The target is an ANTAR domain-containing protein from Rathayibacter.

Target sequence: MATDSLSTLSSSYADEFPVRGAAVSTIGSSFGGETVSASDDVAARLDEIQLDLGEGPCWDAARRRTPVLIDDVRDAAERWPLFAAEVGRLPLDAVYAFPLRVAGLDVGVVDLYSASAGPLPAAVIERIRSRTPGTALRVVAHVLSESGTGASSNAHSRRIIHQATGMILARHGISAEESLLLLRAHAFAQGRPVAEVAEEIVDRRTGFPPPPLEI

Starting minibinder sequence: SEALRKAREALQDLEDLGAEYREKARENPGTDDEKDYLELVEDEEELAKLVRAEIRWLERQERAARQ

Co-folded model of the target and the binder:
């Protein structure tokens, strides 16, 4: 289910709204910073620049939990000098970053860009904002899915998750299915990747399953 | 407790979102939009199930702590 829909997360924004492209990422979330979907190479590079630098409109949008709308990237140098220098090499003139939030969790950001400078109309801004909870929901579902990754690092994550599930099962005397459900529930409640929570359990850094930690 | 309160609020938010997507799917029968909204309903239901499991676990922990 989720594997087929991720490639369209970003492209649906470019198809529906008056923007050239979009990228969806987990920038600024406790899920870790990575690009989840990008409509094109420019959008992907826009996200990559901000991830590499640790600065930019996406980081500010996530931190402030409000859109950061840069009508003309030539005006960005005062706030984000390194970002402005890098993005100036791309064929884009405007960047509009919208935070992704669902169920009280900071999930990431959708980054939209235009080839020409200018503000988005207020009605367009509001339509984008109304779309973002659904985007956030799909990102969370993907991040928490055991089958959401298919690389060698995914195999490592599956193994650590399996180990943690077995430890839950052994300690609490419940089924493997219930153990995995609790592990995923804990990860979701904390806004953290399942593999990260699993690693802590395997390394005995937390109680089992730990209470939600709200620091 | 604050953890339990936040989990219950998250559950309510997810249920509200799912209801909205069900209504939008019903308003768009036989379309690609209907399919998209129904997929969002499935995602909401999956996450809500996780949140309900966490709530039950937290309730058990609070009862055990009082004994």

All structures and outcomes below are predictions from a structural model, and none has been checked by experiment.

## Mutant 1: Y21I and L40Y

Q: Binder Y21, on helix 1, hydrogen-bonds to the backbone of target G134, while binder L40, on helix 2, rests against target G134 and R138. What do Y21I and L40Y do together?

A: Predicted affinity falls sharply, and the binder has no reliable placement on the target. Isoleucine lacks the hydroxyl of tyrosine, and a ring at position 40 may crowd the target helix. Either replacement could be responsible, and the starting design remains the parent sequence.

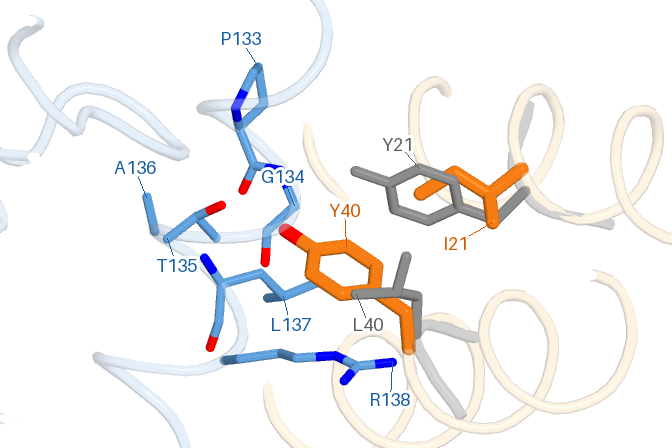
Y21I and L40Y are overlaid on the parent pose near target G134, L137 and R138, with old side chains gray, new ones orange and target residues blue. In every panel, a dashed line is a polar contact in that particular model; the text follows the consensus of the predictions, so the two can differ.

## Mutant 2: K6Y, K49Y, E54Y and W57K

Q: Binder E54 hydrogen-bonds to target H186 and touches A189, and binder W57 lies against target L182, H186 and P209 to P211. Binder K49 only grazes target L181, and binder K6 has no lasting contact. How do K6Y, K49Y, E54Y and W57K fare?

A: The set brings a large predicted loss and is not kept. No dependable bound arrangement emerges. Removing the glutamate's hydrogen bond and the broad tryptophan ring is a plausible cause, though no replacement is tested alone.

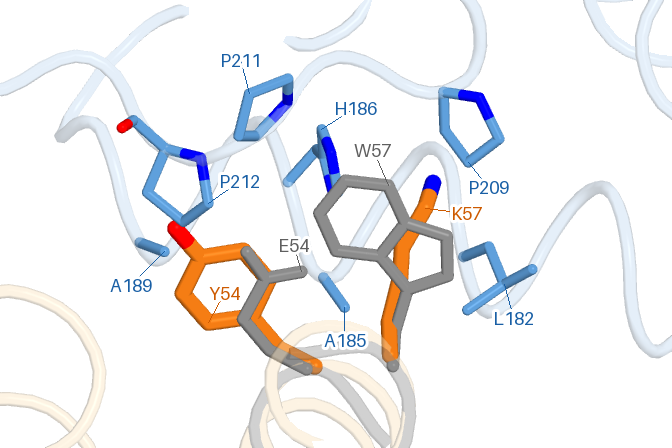
E54Y and W57K are overlaid on the parent pose beside target L182, H186, A189 and P209.

## Mutant 3: L17F and E42D

Q: Binder L17 sits against target P133, and binder E42 against target M1. What follows from L17F with E42D?

A: This pair is expected to hurt binding badly, so the parent sequence stays. The binding geometry becomes uncertain. E42D keeps its charge, which makes crowding by the larger phenylalanine the more tempting explanation, but the effects are not separated.

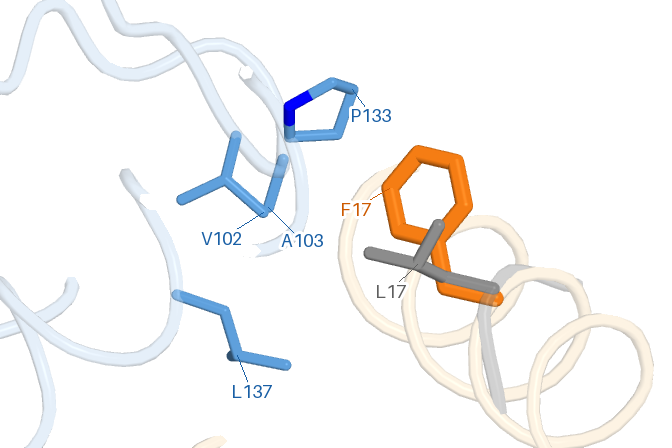
L17F is overlaid on the parent pose among target V102, A103, P133 and L137.

## Mutant 4: D36F and A53M

Q: On binder helix 2, D36 makes a backbone hydrogen bond to target R138, and A53 touches target L181. What happens with D36F and A53M?

A: Predicted affinity rises, and this mutant becomes the parent sequence. Binder M53 spreads over target L181, L182 and A185, while binder F36 only brushes target R131. Elsewhere, binder D13 and W57 gain contacts with target A103 and H172 respectively, and binder E46 loses its salt bridge to target R184. Added nonpolar contact may explain the gain, but neither replacement can take the credit alone.

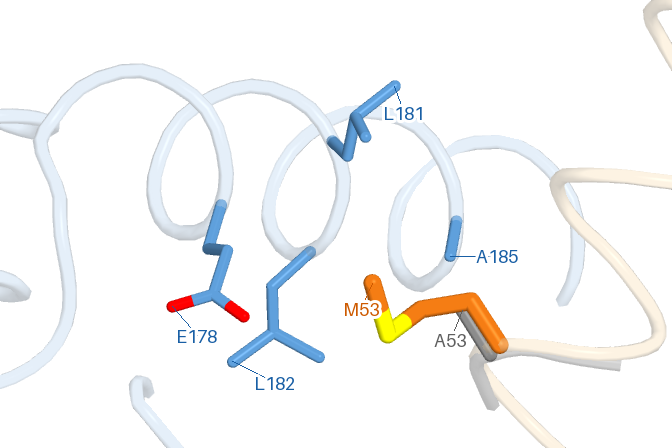
A53M is shown with target E178, L181, L182 and A185.

## Mutant 5: D43A

Q: In the parent sequence, binder D43 lies against target L137 and A141 and forms a salt bridge with R138. What does D43A do?

A: Predicted affinity is about unchanged, and the replacement is not kept. The alanine touches target L137 and R138. Perhaps the salt bridge only just repays the cost of holding a charge beside nonpolar residues.

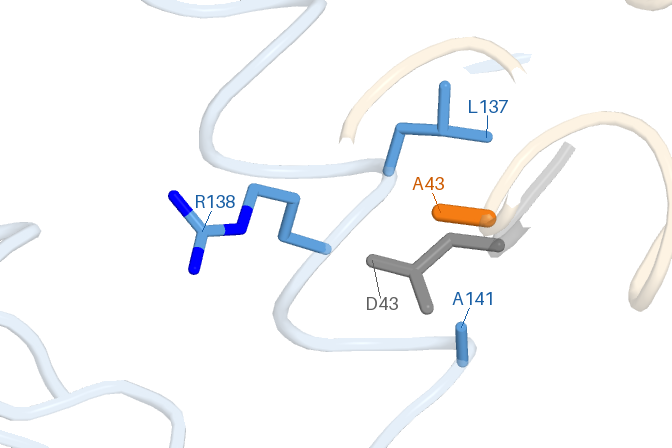
D43A is shown with target L137, R138 and A141.

## Mutant 6: L47F

Q: Binder L47, midway along helix 2, nestles against target L137, V140 and F188. How does this hydrophobic patch take L47F?

A: A large predicted loss follows, leaving the parent sequence as it is. The model cannot place the mutant with confidence. Both side chains are hydrophobic, so the likely trouble is shape: a rigid ring may not fit where leucine does.

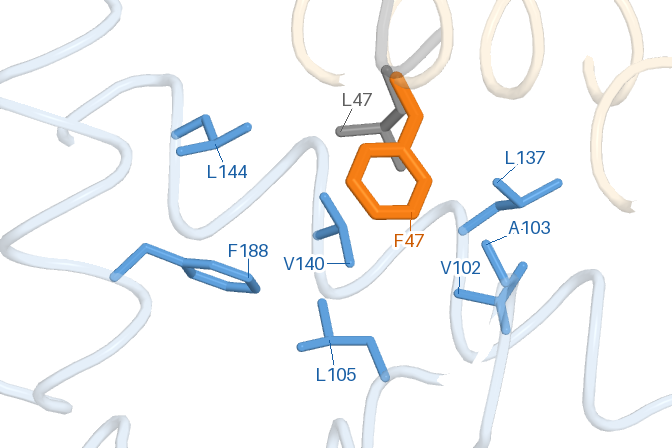
L47F is shown among target V102, L137, V140, L144 and F188.

## Mutant 7: E44K and L58P

Q: Binder E44 has only a glancing contact with target L137, and binder L58, further along helix 2, has no consistent partner on the target. What is the effect of E44K with L58P?

A: Predicted affinity drops steeply, with no trustworthy bound structure, and both replacements are discarded. Proline lacks the backbone NH that a helix uses for hydrogen bonding, so it could distort the binder without touching the target. The charge reversal at position 44 may also contribute.

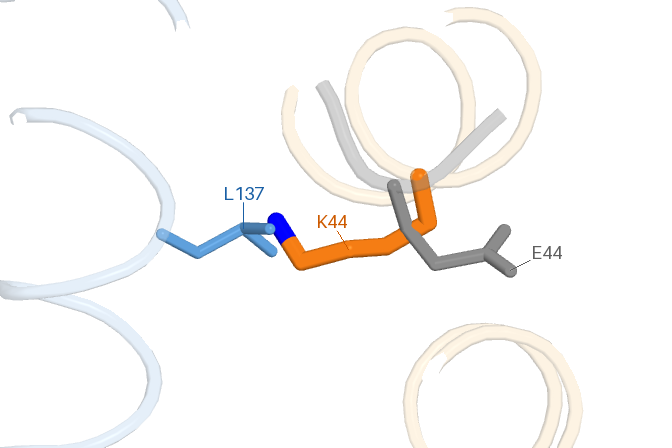
E44K is overlaid on the parent pose next to target L137.

## Mutant 8: D43L

Q: Binder D43 still pairs with target R138 and contacts L137 and A141. What comes of D43L?

A: The result is a predicted gain, and L43 enters the parent sequence. The leucine leans on target R138, with no salt bridge. Since alanine makes little difference here, removing the charge seems insufficient. A larger nonpolar side chain probably makes better use of the hydrocarbon stretch of the arginine.

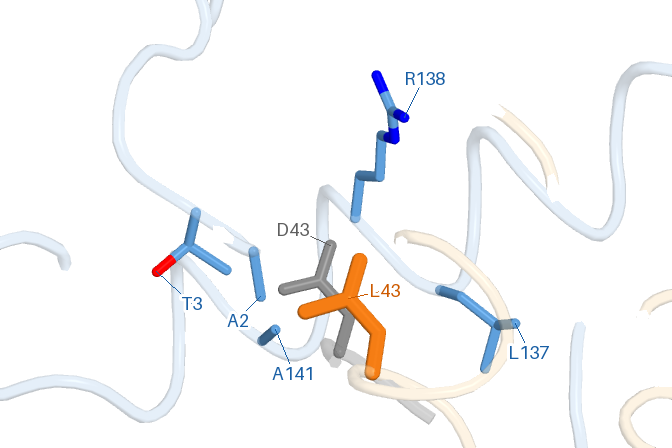
D43L is shown with target L137, R138 and A141.

## Mutant 9: E44F

Q: Binder E44 sits at the edge of the interface, just reaching target L137. What does E44F do by itself?

A: It is expected to hurt binding severely and is not carried forward. No clear binding mode remains, which the glutamate's faint contact does not explain. Both mutants that remove E44 fare poorly, so its charge may matter in a way the contacts do not show.

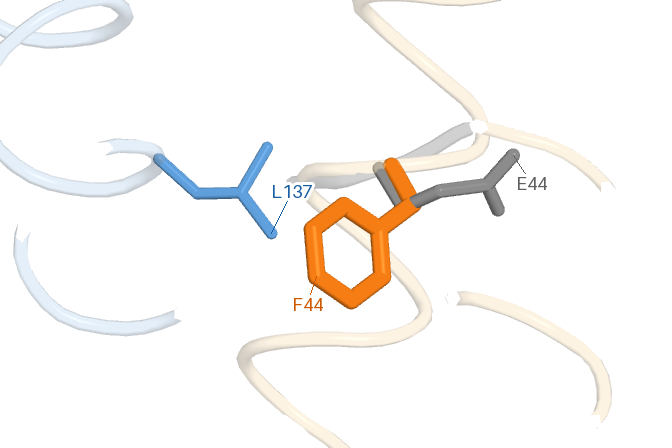
E44F is overlaid on the parent pose beside target L137.

## Mutant 10: V51T

Q: Binder V51, on helix 2, rests on target F188. V51T swaps one methyl group for a hydroxyl, so what is the outcome?

A: Predicted affinity rises, and the parent sequence takes up T51. The threonine only skims target F188, and binder W57 loses its contact with target H186. These reduced contacts do not account for the gain.

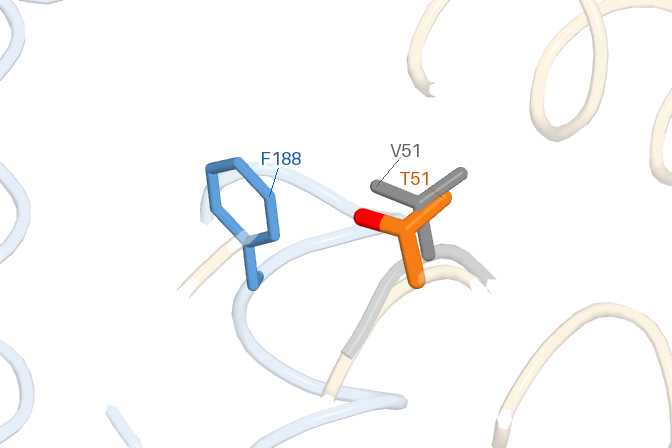
V51T is shown with target F188.

## Mutant 11: M53R

Q: Binder M53 now lies across target L181 and L182. How does M53R fare?

A: The predicted loss is large, and methionine stays. The model finds no convincing way to seat this mutant. A likely reason is that a long, charged side chain is costly to bury against two leucines.

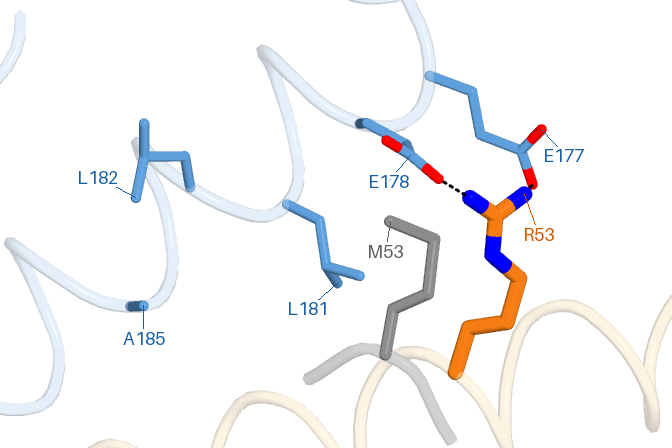
M53R is shown with target E177, E178, L181, L182 and A185.

## Mutant 12: M53A

Q: M53A restores the binder's starting alanine where methionine meets target L181 and L182. What does this do?

A: Predicted affinity holds roughly level, and the parent sequence keeps M53. The alanine touches only target L181, while binder L50 gains contact with target F188. Position 53 thus appears to accept a small or a larger nonpolar residue, with little benefit from methionine's reach in this background.

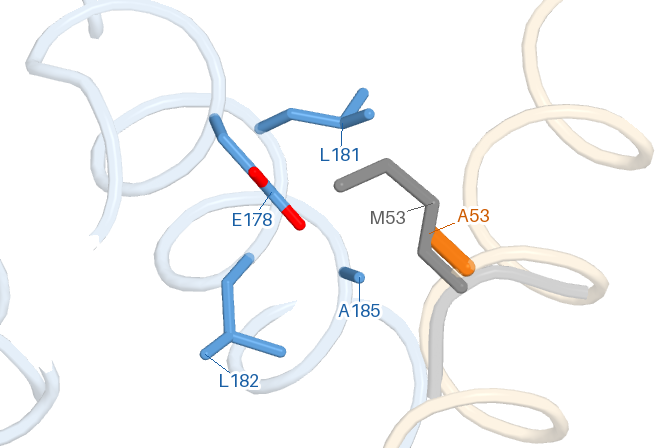
M53A is shown with target E178, L181, L182 and A185.

## Mutant 13: E23R

Q: Binder E23, on helix 1, makes no persistent contact with the target. What happens when E23R reverses its charge?

A: Little change in binding is predicted, and the replacement is not adopted here. The arginine also stays clear of the target, which probably explains the tolerance.

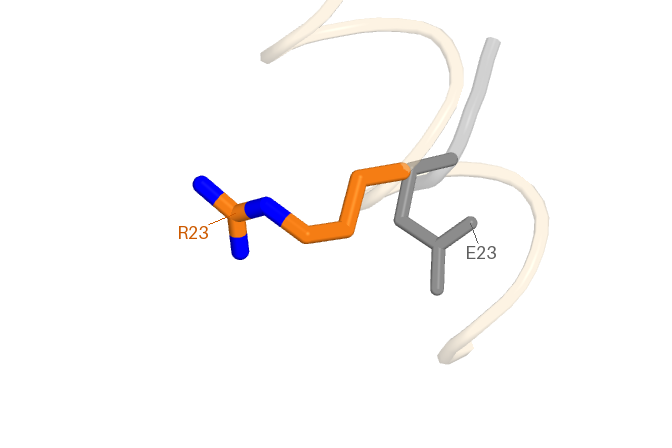
E23R is shown with no target residue near enough to draw.

## Mutant 14: E42R

Q: In the current parent sequence, binder E42 on helix 2 has no stable contact with the target. What follows from E42R?

A: The replacement is expected to be about neutral, so the parent sequence stands. The arginine finds no partner, and binder E39 loses its salt bridge to target R138. That bridge therefore seems dispensable in this background.

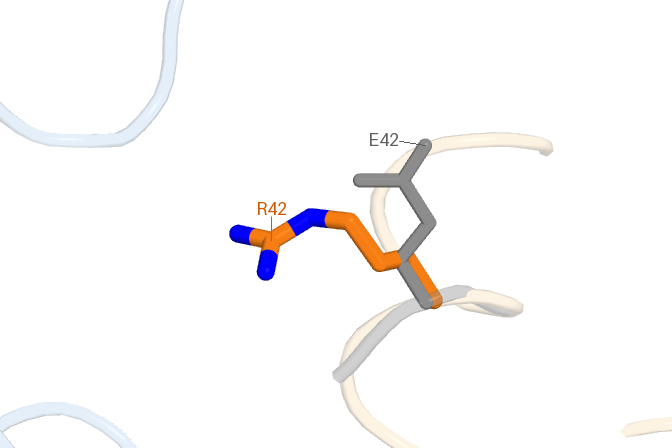
E42R is shown with no target residue in drawing range.

## Mutant 15: E23R, F36D, L43I and M53A

Q: Binder F36 now contacts target R138, binder L43 meets target R138 and A141, binder M53 covers target L181 and L182, and binder E23 is outside the interface. What do E23R, F36D, L43I and M53A do together?

A: They give a predicted gain, and all four are kept. Binder I43 fits against target L137, R138 and A141, binder D36 regains its backbone hydrogen bond to target R138, and binder A53 touches target L181. Binder R23 still has no regular contact.

Nearby, binder E46 recovers its salt bridge to target R184, binder K49 reaches target L181, and binder L50 trades target L181 for F188. E23R and M53A are each about neutral alone, which points toward L43I or F36D, but the gain can only be assigned to the combination.

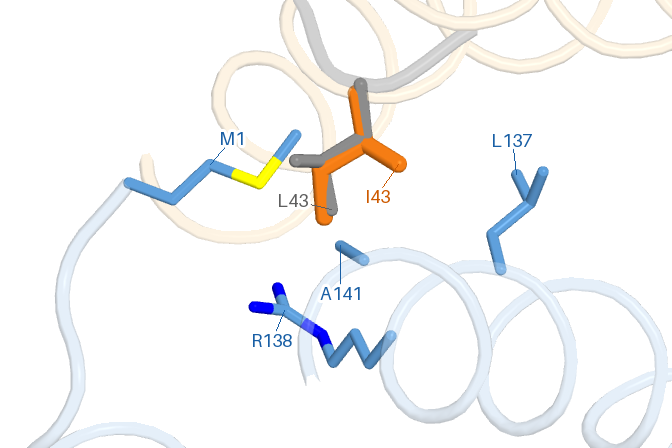
L43I is shown with target M1, L137, R138 and A141.

## The resulting design

Mutant 15 is the best design overall, with a confidently modelled interface and a large predicted gain over the start. Positions 36 and 53 are back to their original residues, so the net replacements are E23R, D43I and V51T.

Final sequence: SEALRKAREALQDLEDLGAEYRRKARENPGTDDEKDYLELVEIEEELAKLTRAEIRWLERQERAARQ

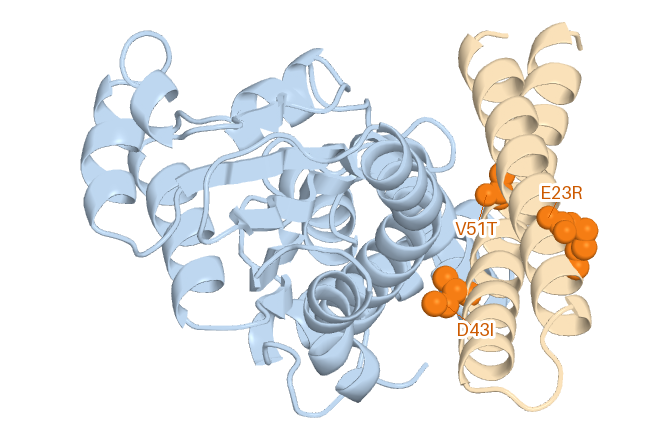
The whole complex is shown with the target pale blue, the binder pale orange, and the side chains from E23R, D43I and V51T as orange spheres.

## What the target wants from a binder

The predictions favor a largely aliphatic face on binder helix 2. Binder L40 and I43 cover target L137 and R138, binder L47 meets target V140 and F188, and binder L50 meets target R184, A185 and F188. Position 43 does best with a branched nonpolar residue, position 51 favors threonine over valine, and position 53 accepts alanine or methionine. On helix 1, binder A10, L14 and L17 extend the nonpolar surface over target A103, F188 and P133.

Around this core, the favored designs keep binder Y21 and E54, which hydrogen-bond to target G134 and H186 respectively, and the large ring of binder W57, which ends up against target H172, L182 and F208. These three are only replaced in groups, so their individual importance is inferred. Binder E39 and E46 pair with target R138 and R184, though such salt bridges seem to matter less than nonpolar fit.

The predictions argue against phenylalanine at binder positions 44 and 47 and arginine at 53. With less certainty, because other replacements accompany them, they also disfavor aromatic rings at 17 and 40, lysine at 44, and proline within helix 2.